# Fitting a minibinder to a thioesterase domain

A histidine flanked by isoleucines lies on a strand of the target, a thioesterase domain-containing protein. With a neighboring lysine-bearing loop and the chain's N-terminus, it formed the site for an 89-residue helical minibinder. Every structure and binding outcome described here came from computation, and none from measurement.

Target sequence: MIFPANLTLDTLNNLGKGSMTDFLDIKFTKIGEDYLEATMPVDSRTKQPLGLLHGGANIVLAETLGSVAATCLVDHQKQYCVGLEINANHLKSVKAGYVTGITKPIHIGKKTQVWEIKIYTDQKELSCISRITMAVIDKK

Starting binder: DDDDDDDDDEERAELRAALRLLRRAGNLKSLVRAVLRSDGVDPDSPEDAEWGLRVAIWKARQILENSPDAGDRKRARELLREAEERRRQ

Computed backbone of the complex, before any changes:
């Protein structure tokens, strides 16, 4: 496992308390050997005006997954992570239920990390593919 | 059908990099040192040892999941078992 051995879903889900993550009801659901998984509801908080899942909400889910995963790989006493760039392609519209995002590393460097996020419908269809670049910043 | 092809090319590049490091390293300690050195970090830095171990685990997993060579996969599996045991201690 590339993540800290004592990492728990409770720890991950507490990171977002009182923030946009919490407001959108994004929940981490699995810690894999080299991936994290989270869900986001498709409801009035995440829909665009025509009733489809907002592409920006997908990007919030992707950003959350990638930034939290990157942060798990650094020493919090000395470093923190910030997002530099995120891109996404929205491949299928979603009208209800949940989406599930899975993030995996493409590159783990000392100063930069790159994470891929794939977002799936309840029917396991790929609805969004995203990539985020995270900078690792030394604390003063 | 082609966004997945870009991911495959990056995975192949990471696999080749991991194999180069694995082949120069004879054991877990040497792999961690090679990881640290390849990213410009002092290979003897105790403060970076955990990060080096995490990256070593990740590179071994790339080999295990994507290498066509059974010998490389066997070595990667052995290194992963050792790494998990050390991190739990």
């Amino acid at each position: 496992m590339i993540f800290p051995a004592n990492l728990t879903l409770d720890t991950l889900n507490n990171l977002g308390k009182g923030s946009m993550t919490d407001f959108l009801d994004i929940k981490f659901t699995k810690i894999g050997e080299d991936y994290l998984e989270a869900t986001m509801p498709v409801d009035s908080r995440t829909k665009q005006p025509l009733g489809l899942l907002h592409g920006g909400a997908n990007i919030v889910l992707a950003e959350t997954l990638g930034s939290v995963a990157a942060t798990c790989l650094v020493d919090h006493q000395k470093q923190y992570c910030v997002g530099l760039e995120i891109n996404a392609n929205h491949l299928k519209s979603v009208k209800a239920g949940y989406v599930t995002g899975i993030t995996k590393p493409i590159h783990i460097g000392k100063k930069t990390q790159v994470w891929e996020i794939k977002i799936y419908t309840d029917q396991k269809e790929l609805s969004c593919i995203s990539r985020i670049t995270m900078a690792v910043i030394d604390k003063k | 059908d082609d966004d997945d092809d870009d991911d495959d090319d990056e995975e192949r590049a990471e696999l080749r990099a991991a194999l180069r490091l694995l082949r120069r390293a004879g054991n877990l300690k040497s792999l961690v040192r090679a990881v640290l050195r390849s990213d410009g970090v002092d290979p003897d830095s105790p403060e970076d040892a955990e990060w080096g171990l995490r990256v070593a685990i990740w590179k071994a997993r790339q080999i295990l999941e994507n290498s066509p060579d059974a010998g490389d996969r066997k070595r990667a599996r052995e290194l992963l078992r050792e790494a998990e045991e050390r991190r739990r201690q």

At the start, the binder's third helix lay across the site, with W58 against the target's P105 to I108 and W51 against its G109 and K110. The binder's first helix reached the target's I106 and R131, and its fourth met the N-terminus. All mutations were in the binder, and each variant was built from and compared with the best design so far.

## V41L and W51Y

V41L with W51Y left predicted binding essentially unchanged. Leucine rested on the target's K110 as valine had. Tyrosine kept tryptophan's contacts with the target's G109 and K110 and added a hydrogen bond to the K110 backbone, without evident benefit. The starting design was retained.

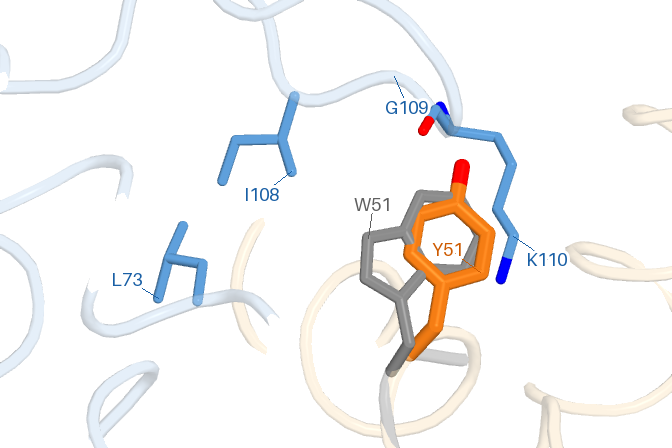
W51Y near the target's I108, G109 and K110, with the old side chain gray, the new one orange and target residues blue. The close-ups each come from a single predicted structure, whose polar contacts are dashed; the discussion ignores those that don't recur across predictions.

## E10I and D39E

Together, E10I and D39E gave a predicted gain and were carried forward. Isoleucine gave up a salt bridge to the target's R131 but offered a nonpolar partner to its I106. On helix 2, the longer glutamate kept contact with the target's K110, reached G109 and hydrogen-bonded to the K110 backbone. Either change could have helped.

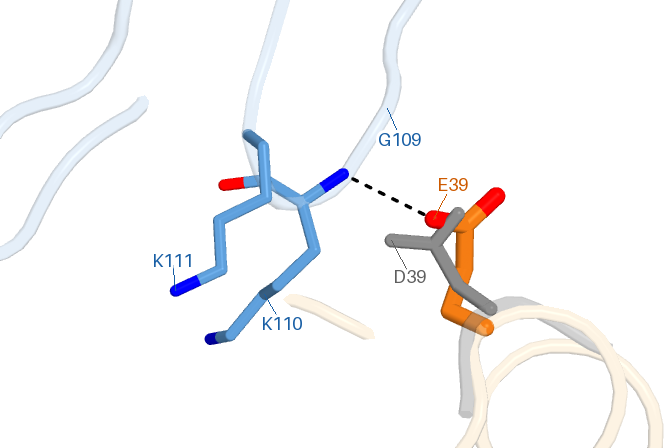
D39E beside the target's G109, K110 and K111.

## E39W, E47F and R61V

A large predicted loss followed E39W, E47F and R61V. No reliable binding pose emerged. The hydrophobic replacements removed the groups that had bonded to the target's K110 backbone, K78 and D34, respectively, so polar pairing may have been important here.

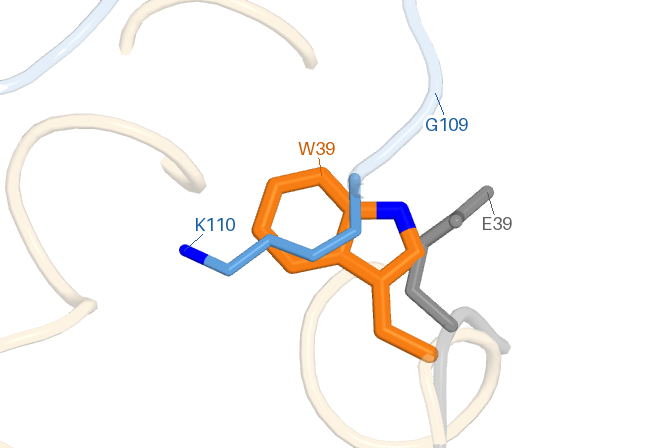
E39W, laid onto the earlier pose, near the target's G109 and K110.

## D6G and W58F

D6G and W58F were predicted to boost binding, and both were kept. Position 6, in the acidic N-terminal loop, had no lasting target contact before or after. Phenylalanine covered the same target stretch as tryptophan, P105 to I108, while the binder's R54 lost a hydrogen bond to the target's I2 backbone. The smaller ring may have fitted better, though the contacts did not explain the gain.

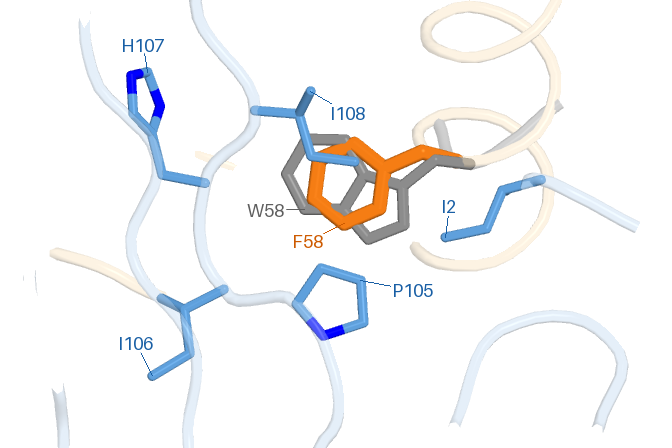
W58F with the target's I2 and P105 to I108.

## R61F and E65S

R61F combined with E65S was predicted to diminish binding sharply, and the binder could not be placed with confidence. These helix 3 residues had formed salt bridges, R61 with the target's D34 and E65 with its K104. Uncharged replacements could preserve neither, a plausible cause of the loss.

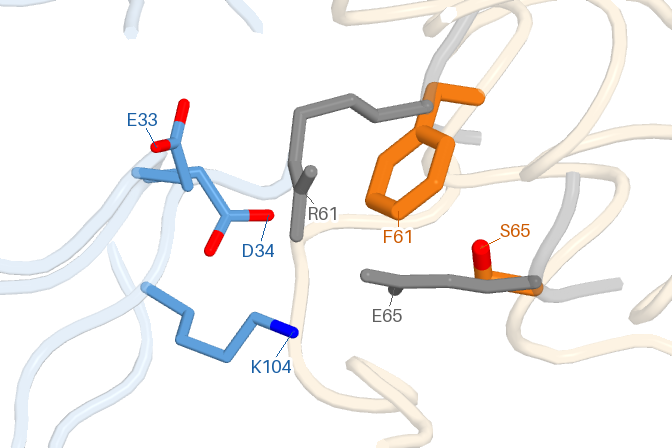
R61F and E65S, laid onto the earlier pose, near the target's E33, D34 and K104.

## F58M, R61A and Q62E

The combination of F58M, R61A and Q62E also produced a large predicted loss. Its pose was uncertain. Methionine replaced the flat ring on the target's strand with a flexible chain, and alanine could not pair with the target's D34. Both seemed likelier causes than the change at Q62, which had only grazed the target's I106.

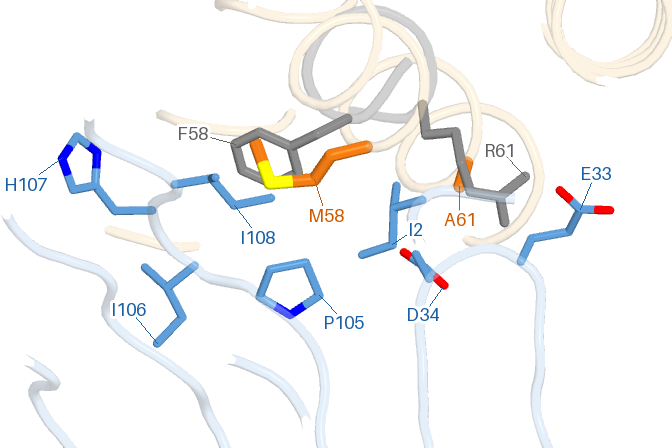
F58M and R61A near the target's E33, D34 and P105 to I108.

## D7L, D48E and R54V

D7L, D48E and R54V brought a predicted gain, making this the best design so far. Position 7 had no persistent target contact as either residue, but the binder's neighboring D8 gained a salt bridge to the target's R131. E48 preserved the salt bridge to the target's K110. Valine gave up arginine's contacts with the target's P4 and C72 backbone and touched only I2, a nonpolar partner that may have suited it.

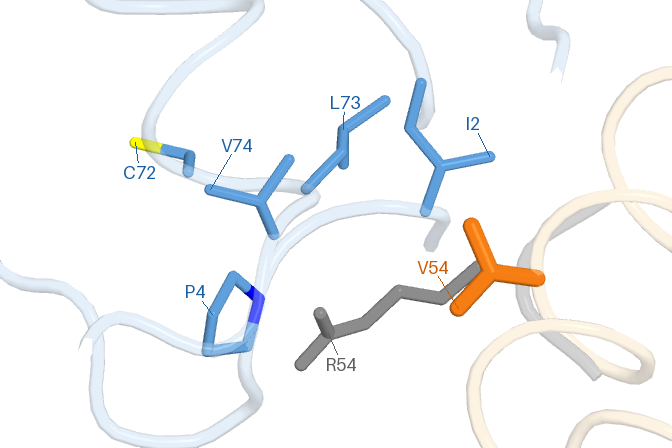
R54V among the target's I2, P4, C72 and L73.

## E14L and F58I

Predicted binding fell steeply with E14L and F58I. On helix 1, leucine lost glutamate's hydrogen bond and packing with the target's H107 and met I106 instead. I58 touched the target's I2, P105 and I108 but no longer I106 or H107. Although other contacts appeared, both positions had let go of the histidine, which may explain the loss.

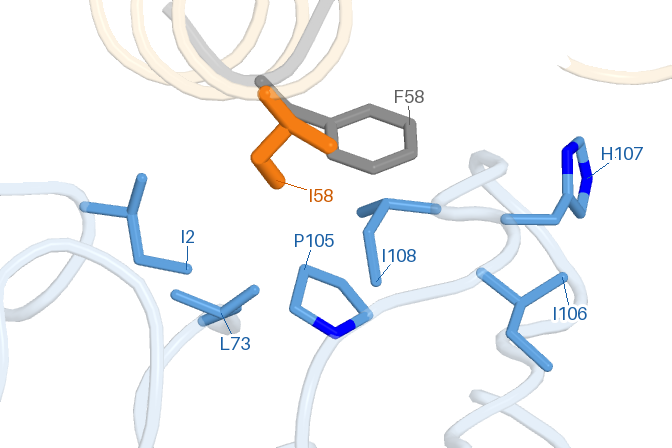
F58I with the target's I2 and P105 to I108.

## V41A and V54R

V41A and V54R were predicted to diminish binding. Alanine appeared too short to keep valine's contact with the target's K110. The restored arginine reached the target's P4 as well as I2, while the binder's E84 lost its hydrogen bond to the target's M1 backbone. Arginine's wider reach evidently did not compensate.

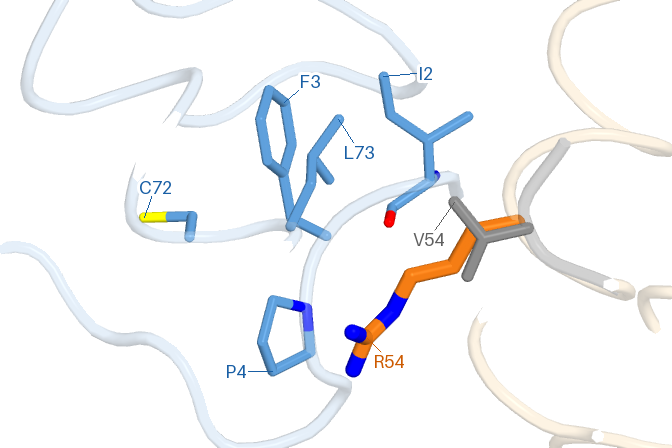
V54R near the target's I2, F3, P4 and L73.

## E11D and E39G

For E11D with E39G, the predicted loss was large. No dependable pose was found. E11 had lain against the target's I106 and paired with its R131, contacts that a shorter aspartate might miss. Glycine removed the side chain that bonded to the target's K110 backbone and could also have loosened helix 2.

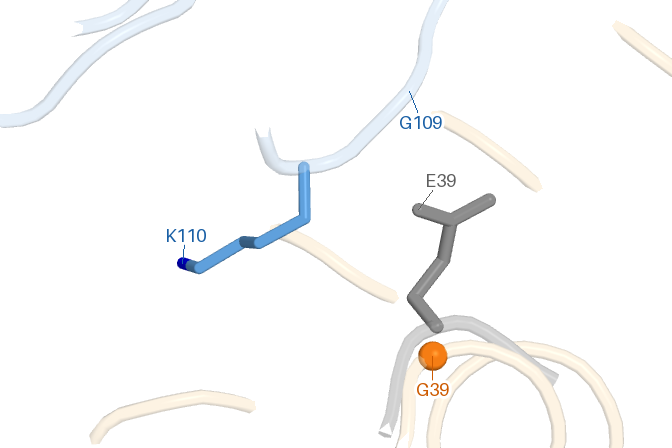
E39G, laid onto the earlier pose, beside the target's G109 and K110.

## E39H, W51Q and R61K

E39H, W51Q and R61K were predicted to diminish binding greatly, leaving the binder's placement unresolved. The first two replaced an acid and an aromatic ring at the target's G109 and K110. Lysine kept the positive charge that had faced the target's D34, but lacked arginine's broad guanidinium group. Every variant that replaced R61 lost its pose, though always with other mutations present.

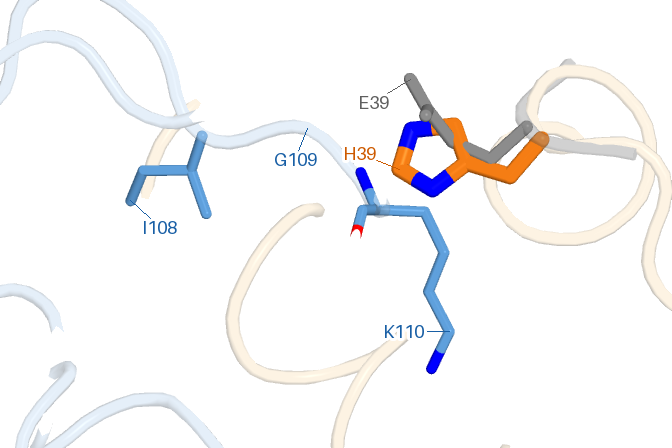
E39H, laid onto the earlier pose, near the target's I108, G109 and K110.

## D1G, I10L and K74A

With D1G, I10L and K74A came a predicted gain, and all were carried forward. Positions 1 and 74 made no stable target contact in either form. I10 had by now only brushed the target's I106 and R131, whereas leucine packed against I106. Its different branching may have improved the fit, although indirect effects of the other mutations remained possible.

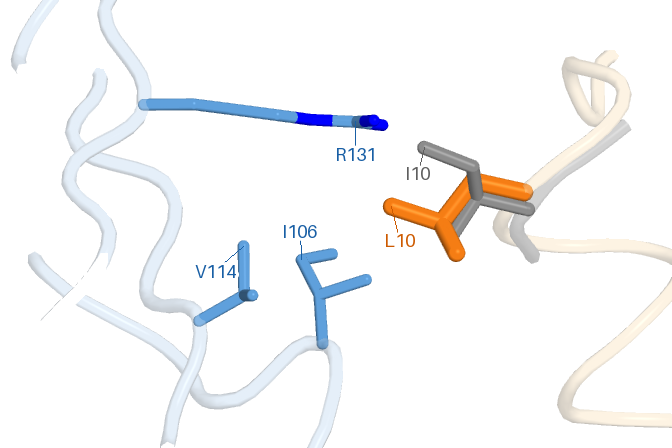
I10L beside the target's I106, V114 and R131.

## L10A, V54R and F58W

L10A, V54R and F58W led to a large predicted loss. Alanine scarcely reached the target's I106. R54 added contact with the target's P4, and W58 covered the same strand residues as phenylalanine. As in the earlier V54R variant, the binder's E84 lost its bond to the target's M1 backbone. Several contacts were gained elsewhere, so a broader interface was not necessarily a better one.

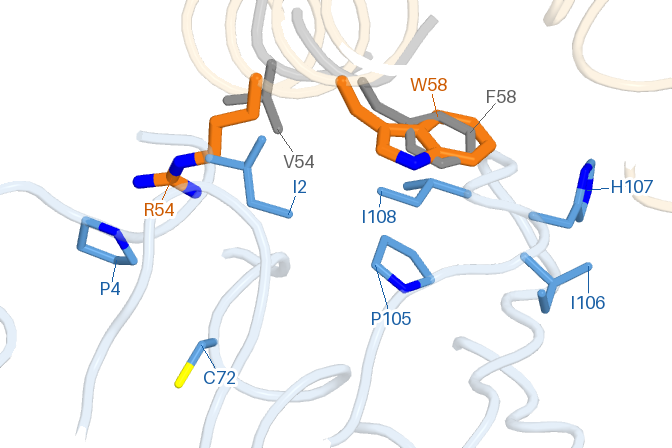
F58W and V54R with the target's I2, P4 and P105 to I108.

## Q62E and E84D

Q62E paired with E84D gave a predicted loss. Position 62 remained marginal, skimming the target's P105 instead of I106. On helix 4, the shorter aspartate lost the hydrogen bond to the target's M1 backbone yet stayed near the like-charged E33. It probably kept the repulsion without the benefit, even though the binder's I57 now touched M1.

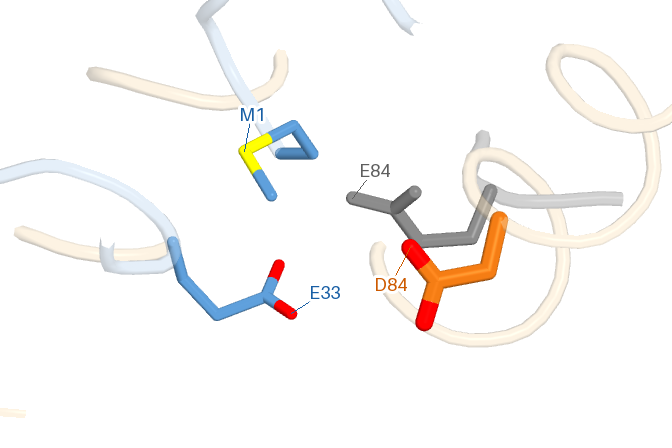
E84D near the target's M1 and E33.

## L10F and W51K

L10F and W51K were predicted to diminish binding severely. Phenylalanine extended from the target's I106 to H107 and V114. K51 left the target's G109 and K110 for a hydrogen bond to its Q79, and the binder's E48 lost its salt bridge to K110. Putting a positive charge in place of a ring beside that lysine may have disrupted the loop contacts.

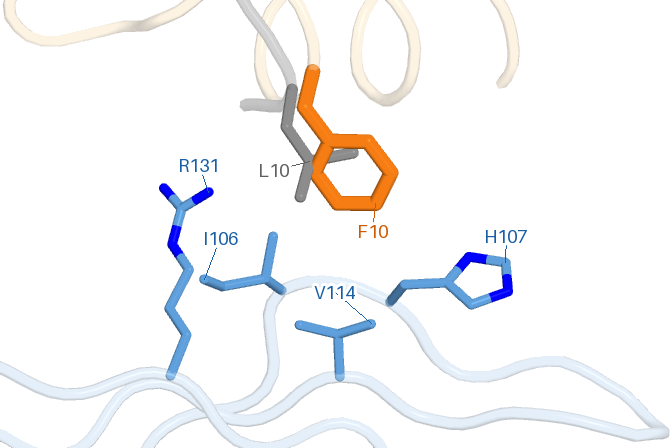
L10F among the target's I106, H107, V114 and R131.

## L10N and E65F

A steep predicted loss accompanied L10N and E65F. The small, polar asparagine made only glancing contact with the target's I106 and R131. F65 escaped glutamate's repulsion from the target's D34, but lost the salt bridge to K104 and found no lasting partner. Either missing interaction could have contributed.

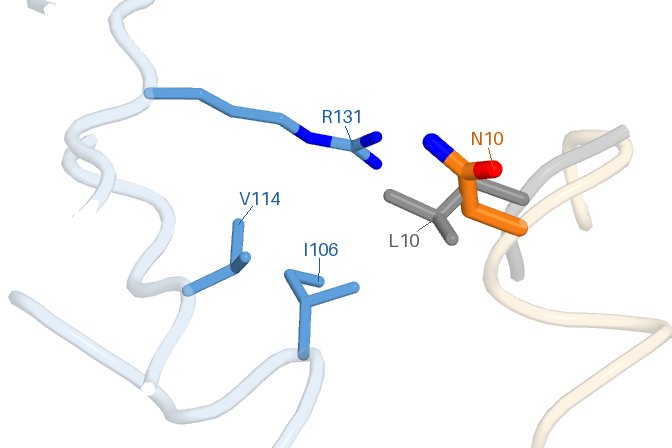
L10N beside the target's I106, V114 and R131.

## E47P, V54L and I57V

E47P, V54L and I57V were predicted to diminish binding markedly. The variant had no trustworthy pose. E47 had hardly touched the target's K78, but proline could have distorted helix 3. The other mutations enlarged one side chain and shortened another against the target's I2, perhaps spoiling their fit.

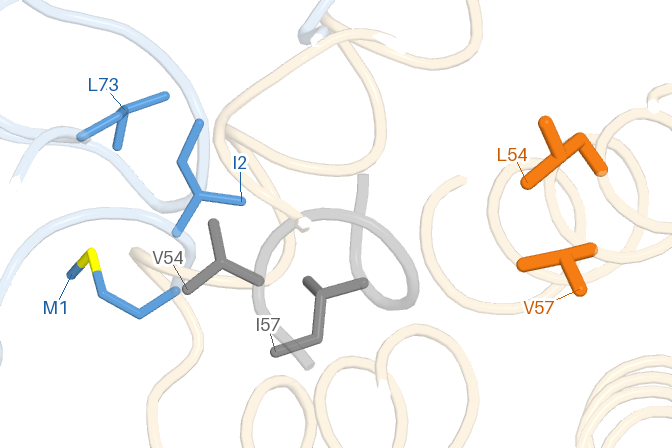
V54L and I57V, laid onto the earlier pose, near the target's M1, I2 and L73.

## E14Q and E84F

The outcome of E14Q with E84F was a large predicted loss. The pose again became uncertain. Glutamine could in principle still hydrogen-bond to the target's H107, though without glutamate's charge. Phenylalanine's side chain could not bond to the target's M1 backbone. Their separate effects remained unknown.

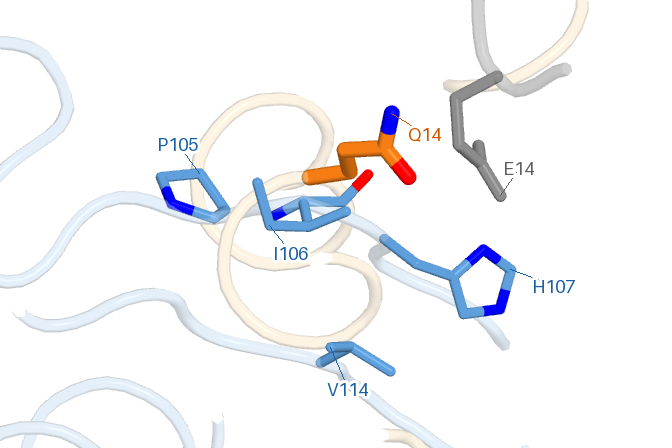
E14Q, laid onto the earlier pose, near the target's I106, H107 and V114.

## The final design

The overall best was the variant that introduced D1G, I10L and K74A. Relative to the start, it carried D1G, D6G, D7L, E10L, D39E, D48E, R54V, W58F and K74A. It showed a large predicted gain in binding and a confidently modelled interface.

Final binder: GDDDDGLDDLERAELRAALRLLRRAGNLKSLVRAVLRSEGVDPDSPEEAEWGLVVAIFKARQILENSPDAGDRARARELLREAEERRRQ

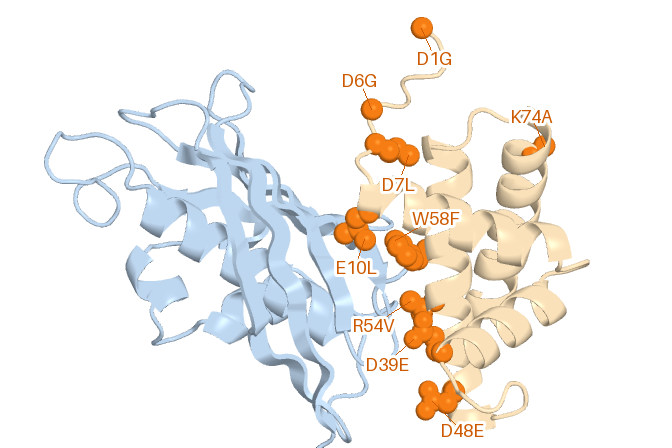
The final complex, with the target pale blue, the binder pale orange and side chains that differ from the start as orange spheres.

## What this target wants

Because mutations always came in groups, preferences at single positions remain inferences. The predictions favored a nonpolar center: phenylalanine at binder position 58 over the target's P105 to I108, leucine at 10 against its I106, and V54 and I57 against its I2. At the target's G109 and K110, they favored an aromatic ring at 51, valine or leucine at 41, and glutamates at 39 and 48.

Around that center, the predictions favored polar side chains with enough reach. The binder's R61 paired with the target's D34, E65 with K104, D8 and E11 with R131, and E14 with H107. The binder's E84 and R87 held the target's N-terminal backbone.

The predictions argued against shortening these polar partners or making them hydrophobic, replacing R61, or putting lysine at 51 or proline in helix 3. They also disfavored nonaromatic residues at 58, arginine at 54, and small or bulky side chains at 10.